# Nanobody mutations against a Parcubacteria nucleotidyltransferase domain

A helical leucine stood out on the target surface, ringed by side chains from the starting nanobody's framework and CDR3. Nearby lay a loop bearing an arginine and the edge of a β-strand. The target was a polymerase beta nucleotidyltransferase domain-containing protein from the Parcubacteria group.

Target sequence: MTLEELKYKTKPVFDKYRIKYAGVFGSFARGEEKKDSDMDIMIDYHRPFSLLDLIGLENALKDLLQKKVDIVTENGASKYMKSGMLKDLKVFYGSR

Starting nanobody: QVQLQESGGGLVQPGGSLRLSCAASGSTSGISERGWYRQAPGKQREQVATIYNDGDIYYADSVKGRFTISRDNAKNTVYLQMNSLKPEDTAVYYCNAVWLSGSGPTAYSWGQGTQVTVSS

This is the structural model for those sequences.
Amino acid sequence: MTLEELKYKTKPVFDKYRIKYAGVFGSFARGEEKKDSDMDIMIDYHRPFSLLDLIGLENALKDLLQKKVDIVTENGASKYMKSGMLKDLKVFYGSR
Amino acid sequence: QVQLQESGGGLVQPGGSLRLSCAASGSTSGISERGWYRQAPGKQREQVATIYNDGDIYYADSVKGRFTISRDNAKNTVYLQMNSLKPEDTAVYYCNAVWLSGSGPTAYSWGQGTQVTVSS
């Protein structure tokens, strides 16, 4: 799946949940994904954003992409780990 | 793992007050967000109040000015002070905890719930 396909497929879901931006990182961002790899996605959102919104977003993306999605929120990432994630980050929805 | 235990629910008359508590035990380090949600019979669970990881606080419009969320970090406990209670506030109230570790996926846990009934 290309970033353009990912962008096209996921846009309605991210619009629904008021996501500010979404980007891939990890193996998918480096082009090293395997068939059964999880997809690592960093998001930021406009408040209010509840735990129910996060769960709903996870489920919608899992169903849409037919694979496990690991969501990391920007406000939750430690500043140390954030720099490593941002190194590989490829934004495909919104702008950071 | 973490265990979340709500307490303080009960039956109260309209206009009354209740204070809910949510004690966290077990692996409590790294909890970054705490909140209160409620679910009335036949309705979806809804957010009531949340303390975000930066300390910002959200309240639902229906409770703003009447409910206050607070935290006692020494006791790993969050509270919901509910004043000027209305029959519409009748629901099971759930607390939650969210881990925003940044080294893996966001994790979360729910409490078992405590019943609040506002009726004459």

All structures and changes in binding described here came from computation, not from experiment. Residues are numbered sequentially along each chain, without an antibody numbering scheme. Each step mutated the incumbent, meaning the best nanobody design up to that point, and was compared with it.

## Step 1: G104L

G104, in the binder's CDR3, only grazed target V72. With leucine there, the design was expected to be a much weaker binder, and the starting sequence remained the incumbent. The variant could not be placed reliably on the target, so it offered no contacts to interpret. In this sequence background, the loop may have struggled to accommodate a bulky residue in place of a flexible glycine.

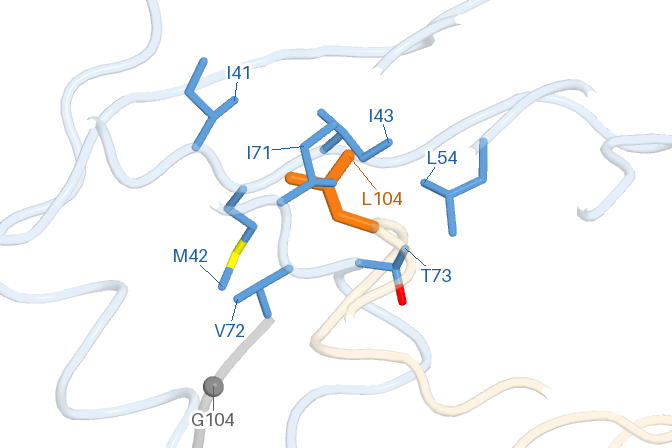
G104L overlaid on the earlier design's pose, with the old side chain in gray, the new one in orange and target residues, including I71, V72 and T73, in blue. The close-ups each come from a single predicted structure, whose polar contacts are dashed; a bond that most other predictions lack is treated as absent in the text.

## Step 2: W99Y

W99 sat in CDR3 without any consistent contact with the target. The modelled interaction got stronger with tyrosine, and W99Y was carried forward. Y99 made no steady contact either. Elsewhere, binder T106 gained a hydrogen bond to the target's T73 backbone and left target L54, while binder Y52 lost its hydrogen bond to the target's F49 backbone. These shifts did not clearly explain the gain, which may have come indirectly through loop shape.

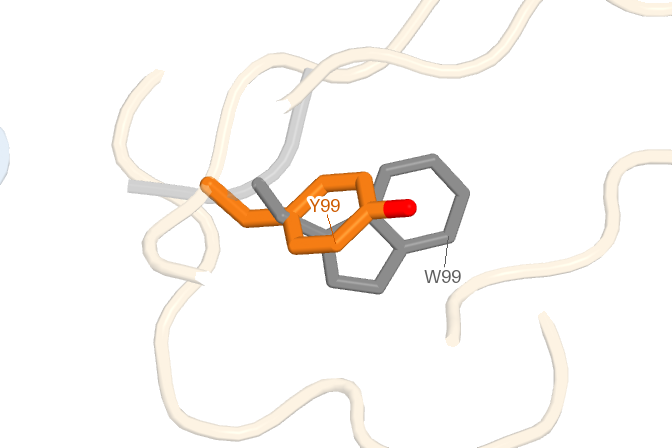
W99Y, with no target residue near enough to be drawn.

## Step 3: P105T

The CDR3 proline at 105 rested against D70 on the target's strand. The threonine variant was expected to be a stronger binder and became the incumbent. T105 kept the D70 contact, and the hydrogen bond from binder T106 to target T73 disappeared. With no new contact to credit, one possibility is that removing the proline ring let the backbone settle more comfortably beside the strand.

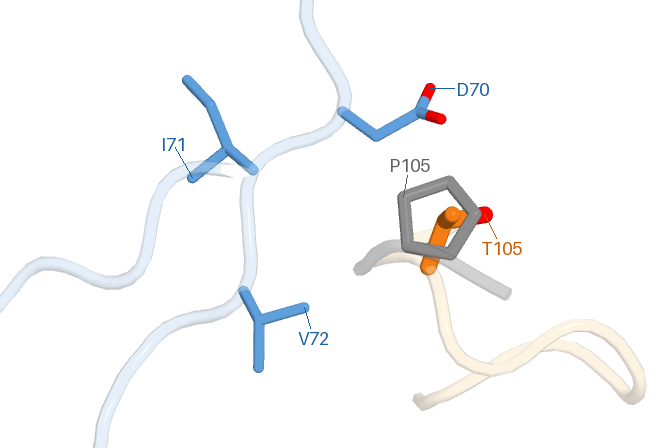
P105T beside target D70, I71 and V72.

## Step 4: T105V

The new T105, lying against target D70, was changed to valine, which has a similar shape but no hydroxyl. The modelled interaction stayed about the same, and threonine was retained. V105 still met D70, while binder T106 regained its bond to target T73 and binder L100 lost contact with target G76. The threonine hydroxyl was therefore probably not the source of the previous gain.

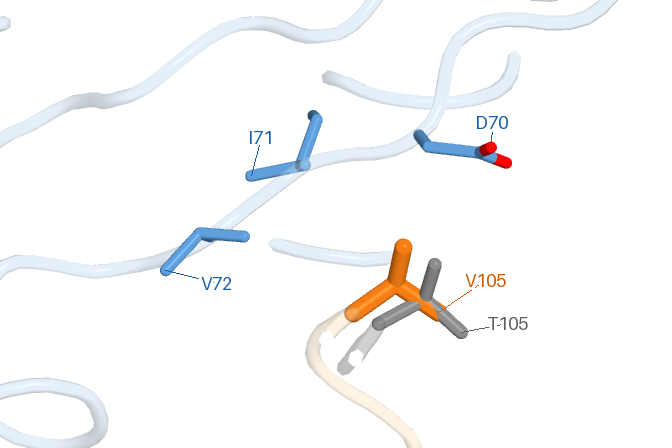
T105V with target D70, I71 and V72.

## Step 5: Y52D

In CDR2, Y52 lay against target R47, and its hydrogen bond to the target's F49 backbone, which came and went between models, was present here. Aspartate made the modelled interaction weaker and was not kept. D52 hardly reached R47. Binder D54 and D56 lost their salt bridges to that arginine, and binder N53 lost its hydrogen bond to the target's N75 backbone. The tyrosine ring may have been holding CDR2 in position.

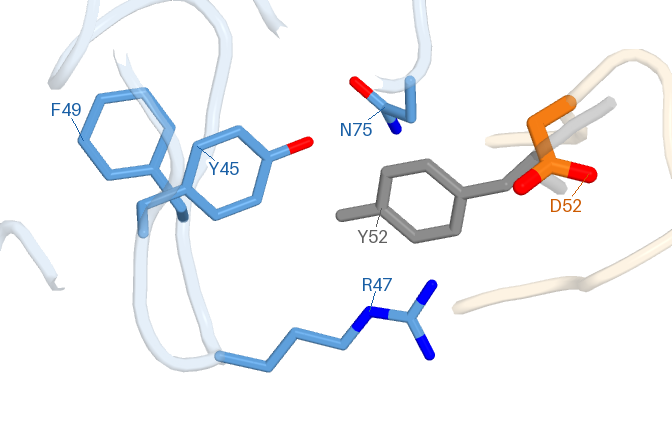
Y52D among target Y45, R47, F49 and N75.

## Step 6: N96D

N96, at the base of CDR3, touched target L51, the leucine at the heart of the site. The aspartate variant was expected to bind about as well as the incumbent, which stayed in place. D96 made the same contact, and nothing else shifted. The similar size of the two residues seemed to matter more than their difference in charge.

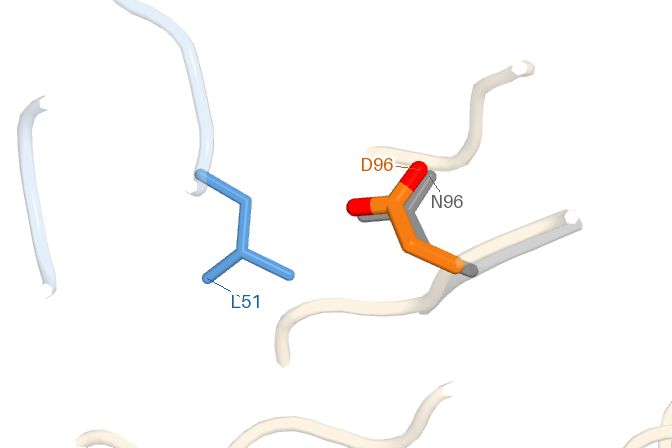
N96D next to target L51.

## Step 7: Y52E

Binder Y52, with its contacts to target R47 and the F49 backbone, was next replaced by glutamate. This design was expected to be a weaker binder and was set aside. The longer acid did form a salt bridge with R47, but binder D54 lost its own, and the bond from binder N53 to target N75 broke again. Another acid near an arginine that already had acidic partners apparently could not make up for the missing ring.

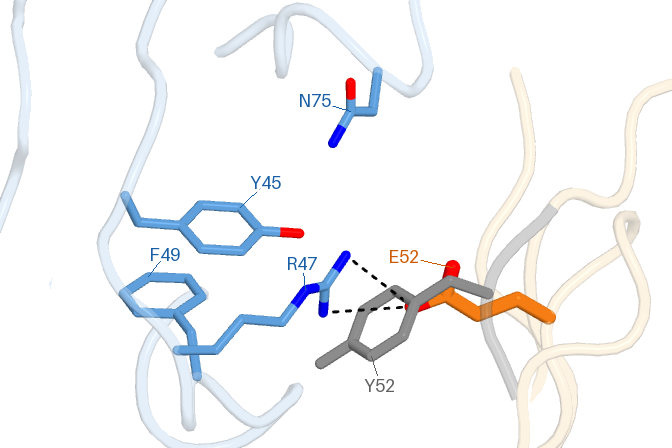
Y52E with target Y45, R47, F49 and N75.

## Step 8: Y58I

Y58 in CDR2 leaned on P48 in the target's loop. When it became isoleucine, the modelled interaction got weaker, so tyrosine stayed. I58 only brushed target R47 and P48, and an added contact between binder Y37 and target L51 did not compensate. Aromatic faces stack well against proline rings, and the shorter, branched side chain probably could not supply that surface.

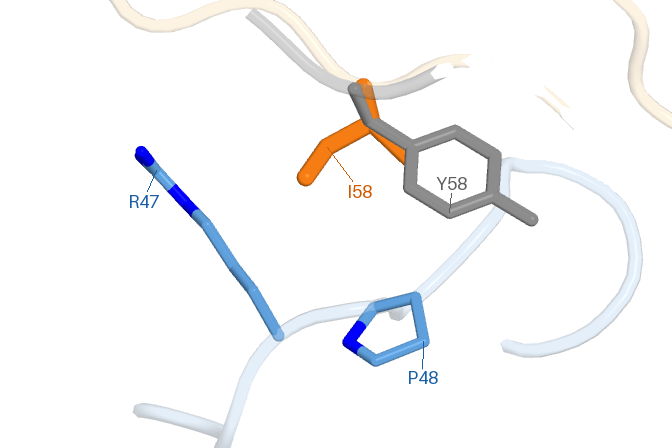
Y58I near target R47 and P48.

## Step 9: T106M

T106 in CDR3 paired with target I71 backbone to backbone, and its side chain also hydrogen-bonded to the I71 backbone. Methionine left the modelled interaction essentially unchanged and was not adopted. M106 preserved the backbone pairing and exchanged the side-chain bond for contact with target V72 and G76, while binder L100 came off G76. The added nonpolar contact may have roughly balanced those losses.

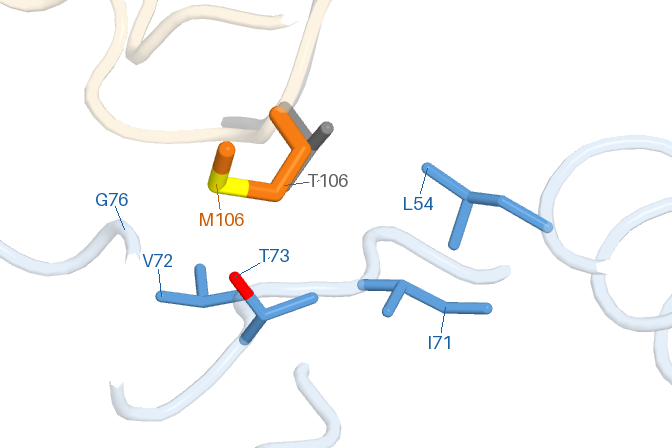
T106M with target L54, I71, V72, T73 and G76.

## Step 10: Y108V

Y108, late in CDR3, covered L51 and I55 on the target's helix. The valine variant was expected to be a far weaker binder and was discarded. V108 reached L51 but not I55, and framework residues Y37 and W110 lost contact with target L52. New contacts from binder Y37 and V98 to L51, and from binder S32 to target G76, did not offset this. The hydrophobic helix face seemed to need a broad side chain.

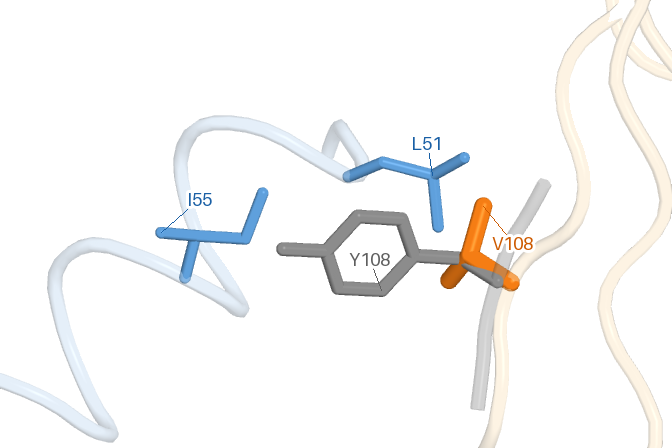
Y108V against target L51 and I55.

## Step 11: Y52T

Threonine, small and uncharged, took the place of binder Y52 beside target R47 and F49. The modelled interaction got weaker, and the incumbent kept its tyrosine. T52 had no lasting contact with the target. Binder T105 picked up target V72, but the binder's D54 salt bridge and N53 hydrogen bond were lost once more. Since neutral and acidic replacements shared these losses, removal of the ring was a likelier cause than charge.

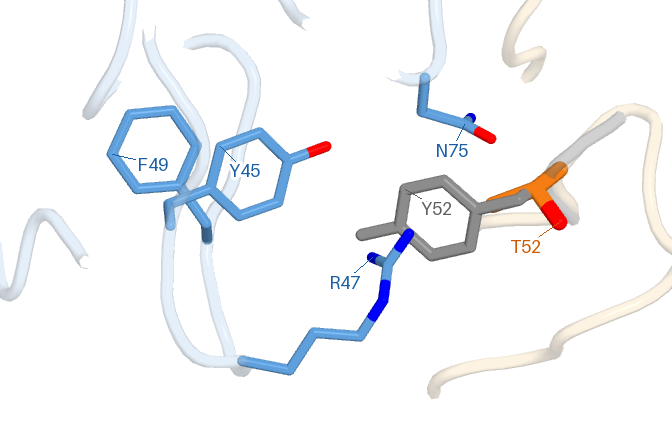
Y52T among target Y45, R47, F49 and N75.

## Step 12: G30S+G104L+Y108W

G30 in CDR1 had no regular partner on the target. In CDR3, G104 skimmed target V72, M81 and M85, and Y108 lay over target L51 and I55. The triple mutant was expected to be a stronger binder, and all three mutations entered the incumbent.

S30 still made no steady contact, L104 settled against M81, and W108 reached target L54 as well as L51 and I55. Binder N53 lost its bond to target N75. Wider hydrophobic coverage plausibly helped, but no single mutation could be credited. G104L alone had been strongly unfavorable in step 1, so its effect probably depended on the surrounding sequence, which now included threonine in place of the neighboring proline.

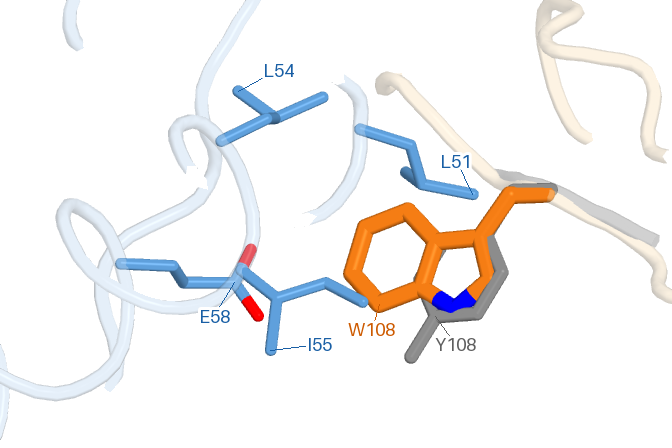
Y108W with target L51, L54, I55 and E58.

## Step 13: L100M+L104H+T105S

The CDR3 residues L100, L104 and T105 touched target G76, M81 and D70, respectively. After all three were changed, the modelled interaction was about as strong as before, and the incumbent stood. M100 added target V72 to its G76 contact, and S105 stayed on D70. H104 left M81 for target F25 and D40, forming a hydrogen bond with the latter. This stretch of the loop may have traded one set of contacts for another of similar worth.

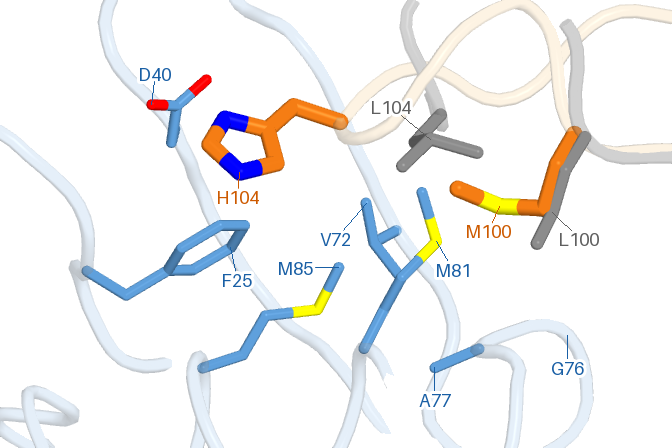
L104H and L100M with target residues including F25, D40, V72, G76 and M81.

## Step 14: N96L+L100F+T106I

Within CDR3, N96 met target L51, L100 met target G76, and T106 hydrogen-bonded to target I71. The combined mutations made the modelled interaction much weaker, and none was kept.

L96 remained on L51, F100 spread over target V72, G76, A77 and M81, and I106 touched target L54, I71 and V72. However, the hydrogen bonds to I71 vanished, including the backbone pairing. Binder Y37, T105 and W108 also lost target L52, D70 and L54, respectively. The added bulk may have pried CDR3 off the strand edge, although the blame could not be assigned to one mutation.

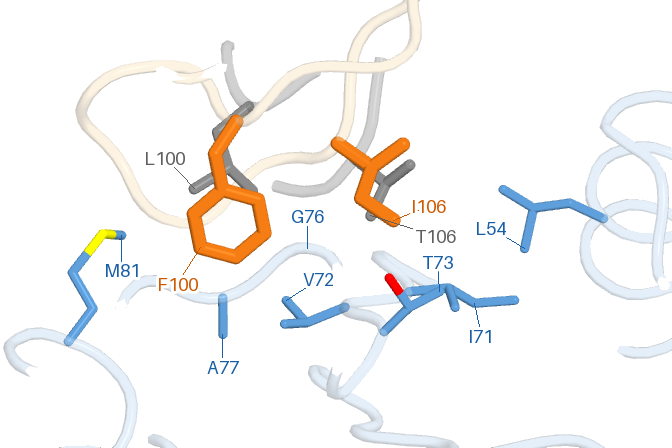
T106I and L100F with target residues including L54, I71, V72, G76 and M81.

## Step 15: E33R

E33 in CDR1 made only glancing contact with target Y45. With arginine, the nanobody was expected to be a much weaker binder, so glutamate remained. No dependable bound arrangement emerged, leaving the cause uncertain. A longer side chain of opposite charge might have crowded the interface or been repelled by target R47.

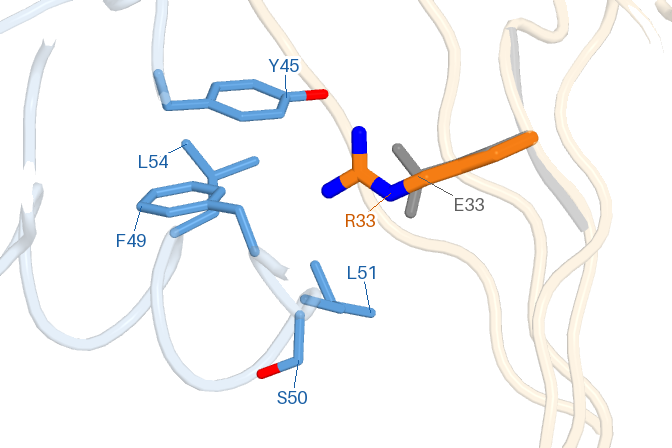
E33R overlaid on the earlier design's pose, with target Y45, F49, S50, L51 and L54.

## Step 16: W108M

W108 in CDR3 spanned target L51, L54 and I55. The modelled interaction got far weaker with methionine, and tryptophan was retained. M108 held L51 and I55 but missed L54, and framework W110 lost target L52, although binder L100 gained target V72. Together with Y108V, this suggested that hydrophobicity alone was insufficient and that the helix favored a large, flat aromatic ring here.

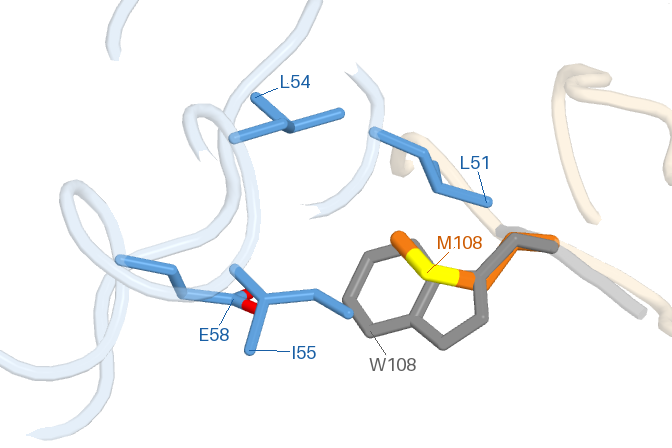
W108M beside target L51, L54, I55 and E58.

## Step 17: S32N

S32 in CDR1 lay just within reach of target N75 and G76. The asparagine variant was expected to be a comparable binder and did not replace the incumbent. N32 made firmer contact with G76, and the rest of the interface held. That small addition appeared to contribute little.

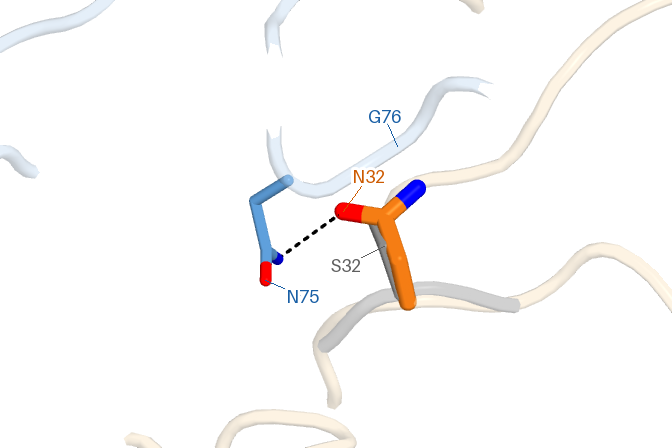
S32N near target N75 and G76.

## Step 18: L100Y

L100 in CDR3 rested on target G76. Tyrosine at this position gave a weaker modelled interaction and was dropped. Yet Y100 touched target V72, G76 and Y80 and hydrogen-bonded to the T73 backbone, while binder V98 gained contact with target L51. The contacts did not explain the result, though fitting the larger ring or burying its hydroxyl may have carried a cost.

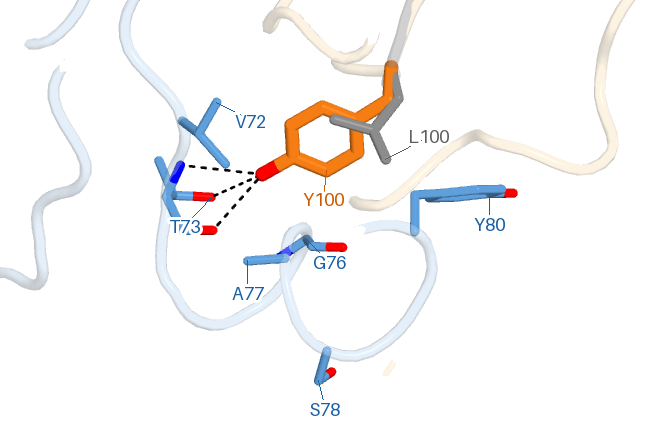
L100Y with target residues including V72, T73, G76 and Y80.

## Step 19: V98L

In the incumbent, V98 of CDR3 touched target L51 only lightly. The leucine variant was expected to be a weaker binder, and valine stayed. L98 pressed against target L51 and L54, and binder N53 recovered its bond to target N75. These gains did not account for the outcome. The longer side chain may have been strained in the space available.

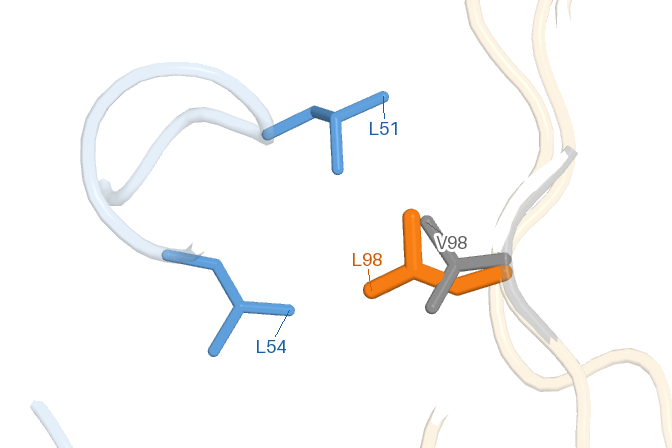
V98L next to target L51 and L54.

## Final design: G30S+W99Y+G104L+P105T+Y108W

The best design overall was the incumbent from step 12. It was expected to be a much stronger binder than the starting nanobody, and its interface was predicted with moderate confidence.

Final sequence: QVQLQESGGGLVQPGGSLRLSCAASGSTSSISERGWYRQAPGKQREQVATIYNDGDIYYADSVKGRFTISRDNAKNTVYLQMNSLKPEDTAVYYCNAVYLSGSLTTAWSWGQGTQVTVSS

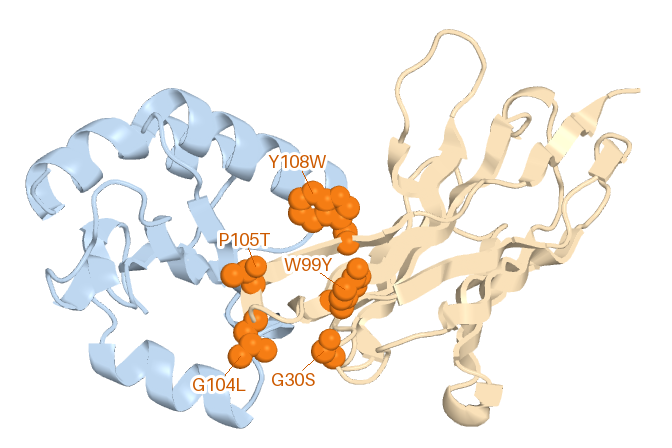
The whole final complex, with the target in pale blue, the binder in pale orange and the side chains that differ from the start as orange spheres.

## What the predictions favored

On the target's hydrophobic helix, formed around L51, L52, L54 and I55, the predictions favored aromatic cover. Binder position 108 needed a large ring, with tryptophan in the best design, while valine and methionine were both very costly. Framework Y37 and W110 completed that surface, although neither was mutated.

At the target's R47 and P48, the models preferred tyrosines at binder positions 52 and 58, alongside salt bridges from binder D54 and D56. Every nonaromatic replacement of either tyrosine weakened predicted binding, even one that made its own salt bridge.

Along the target's strand, the favored designs kept binder position 106 paired with the I71 backbone, which both threonine and methionine allowed. Threonine did better than proline at 105, and valine served about as well as threonine. Tyrosine was preferred to tryptophan at 99 despite making no steady contact. Leucine at 104 was accommodated only in the company of other mutations.

The predictions argued against arginine at binder position 33, leucine at 98, tyrosine at 100 and the combination N96L+L100F+T106I. Extra contacts from larger side chains were no guarantee of stronger modelled binding. The favored binder kept its aromatic rings on the target's helix and loop and its CDR3 backbone paired with the strand.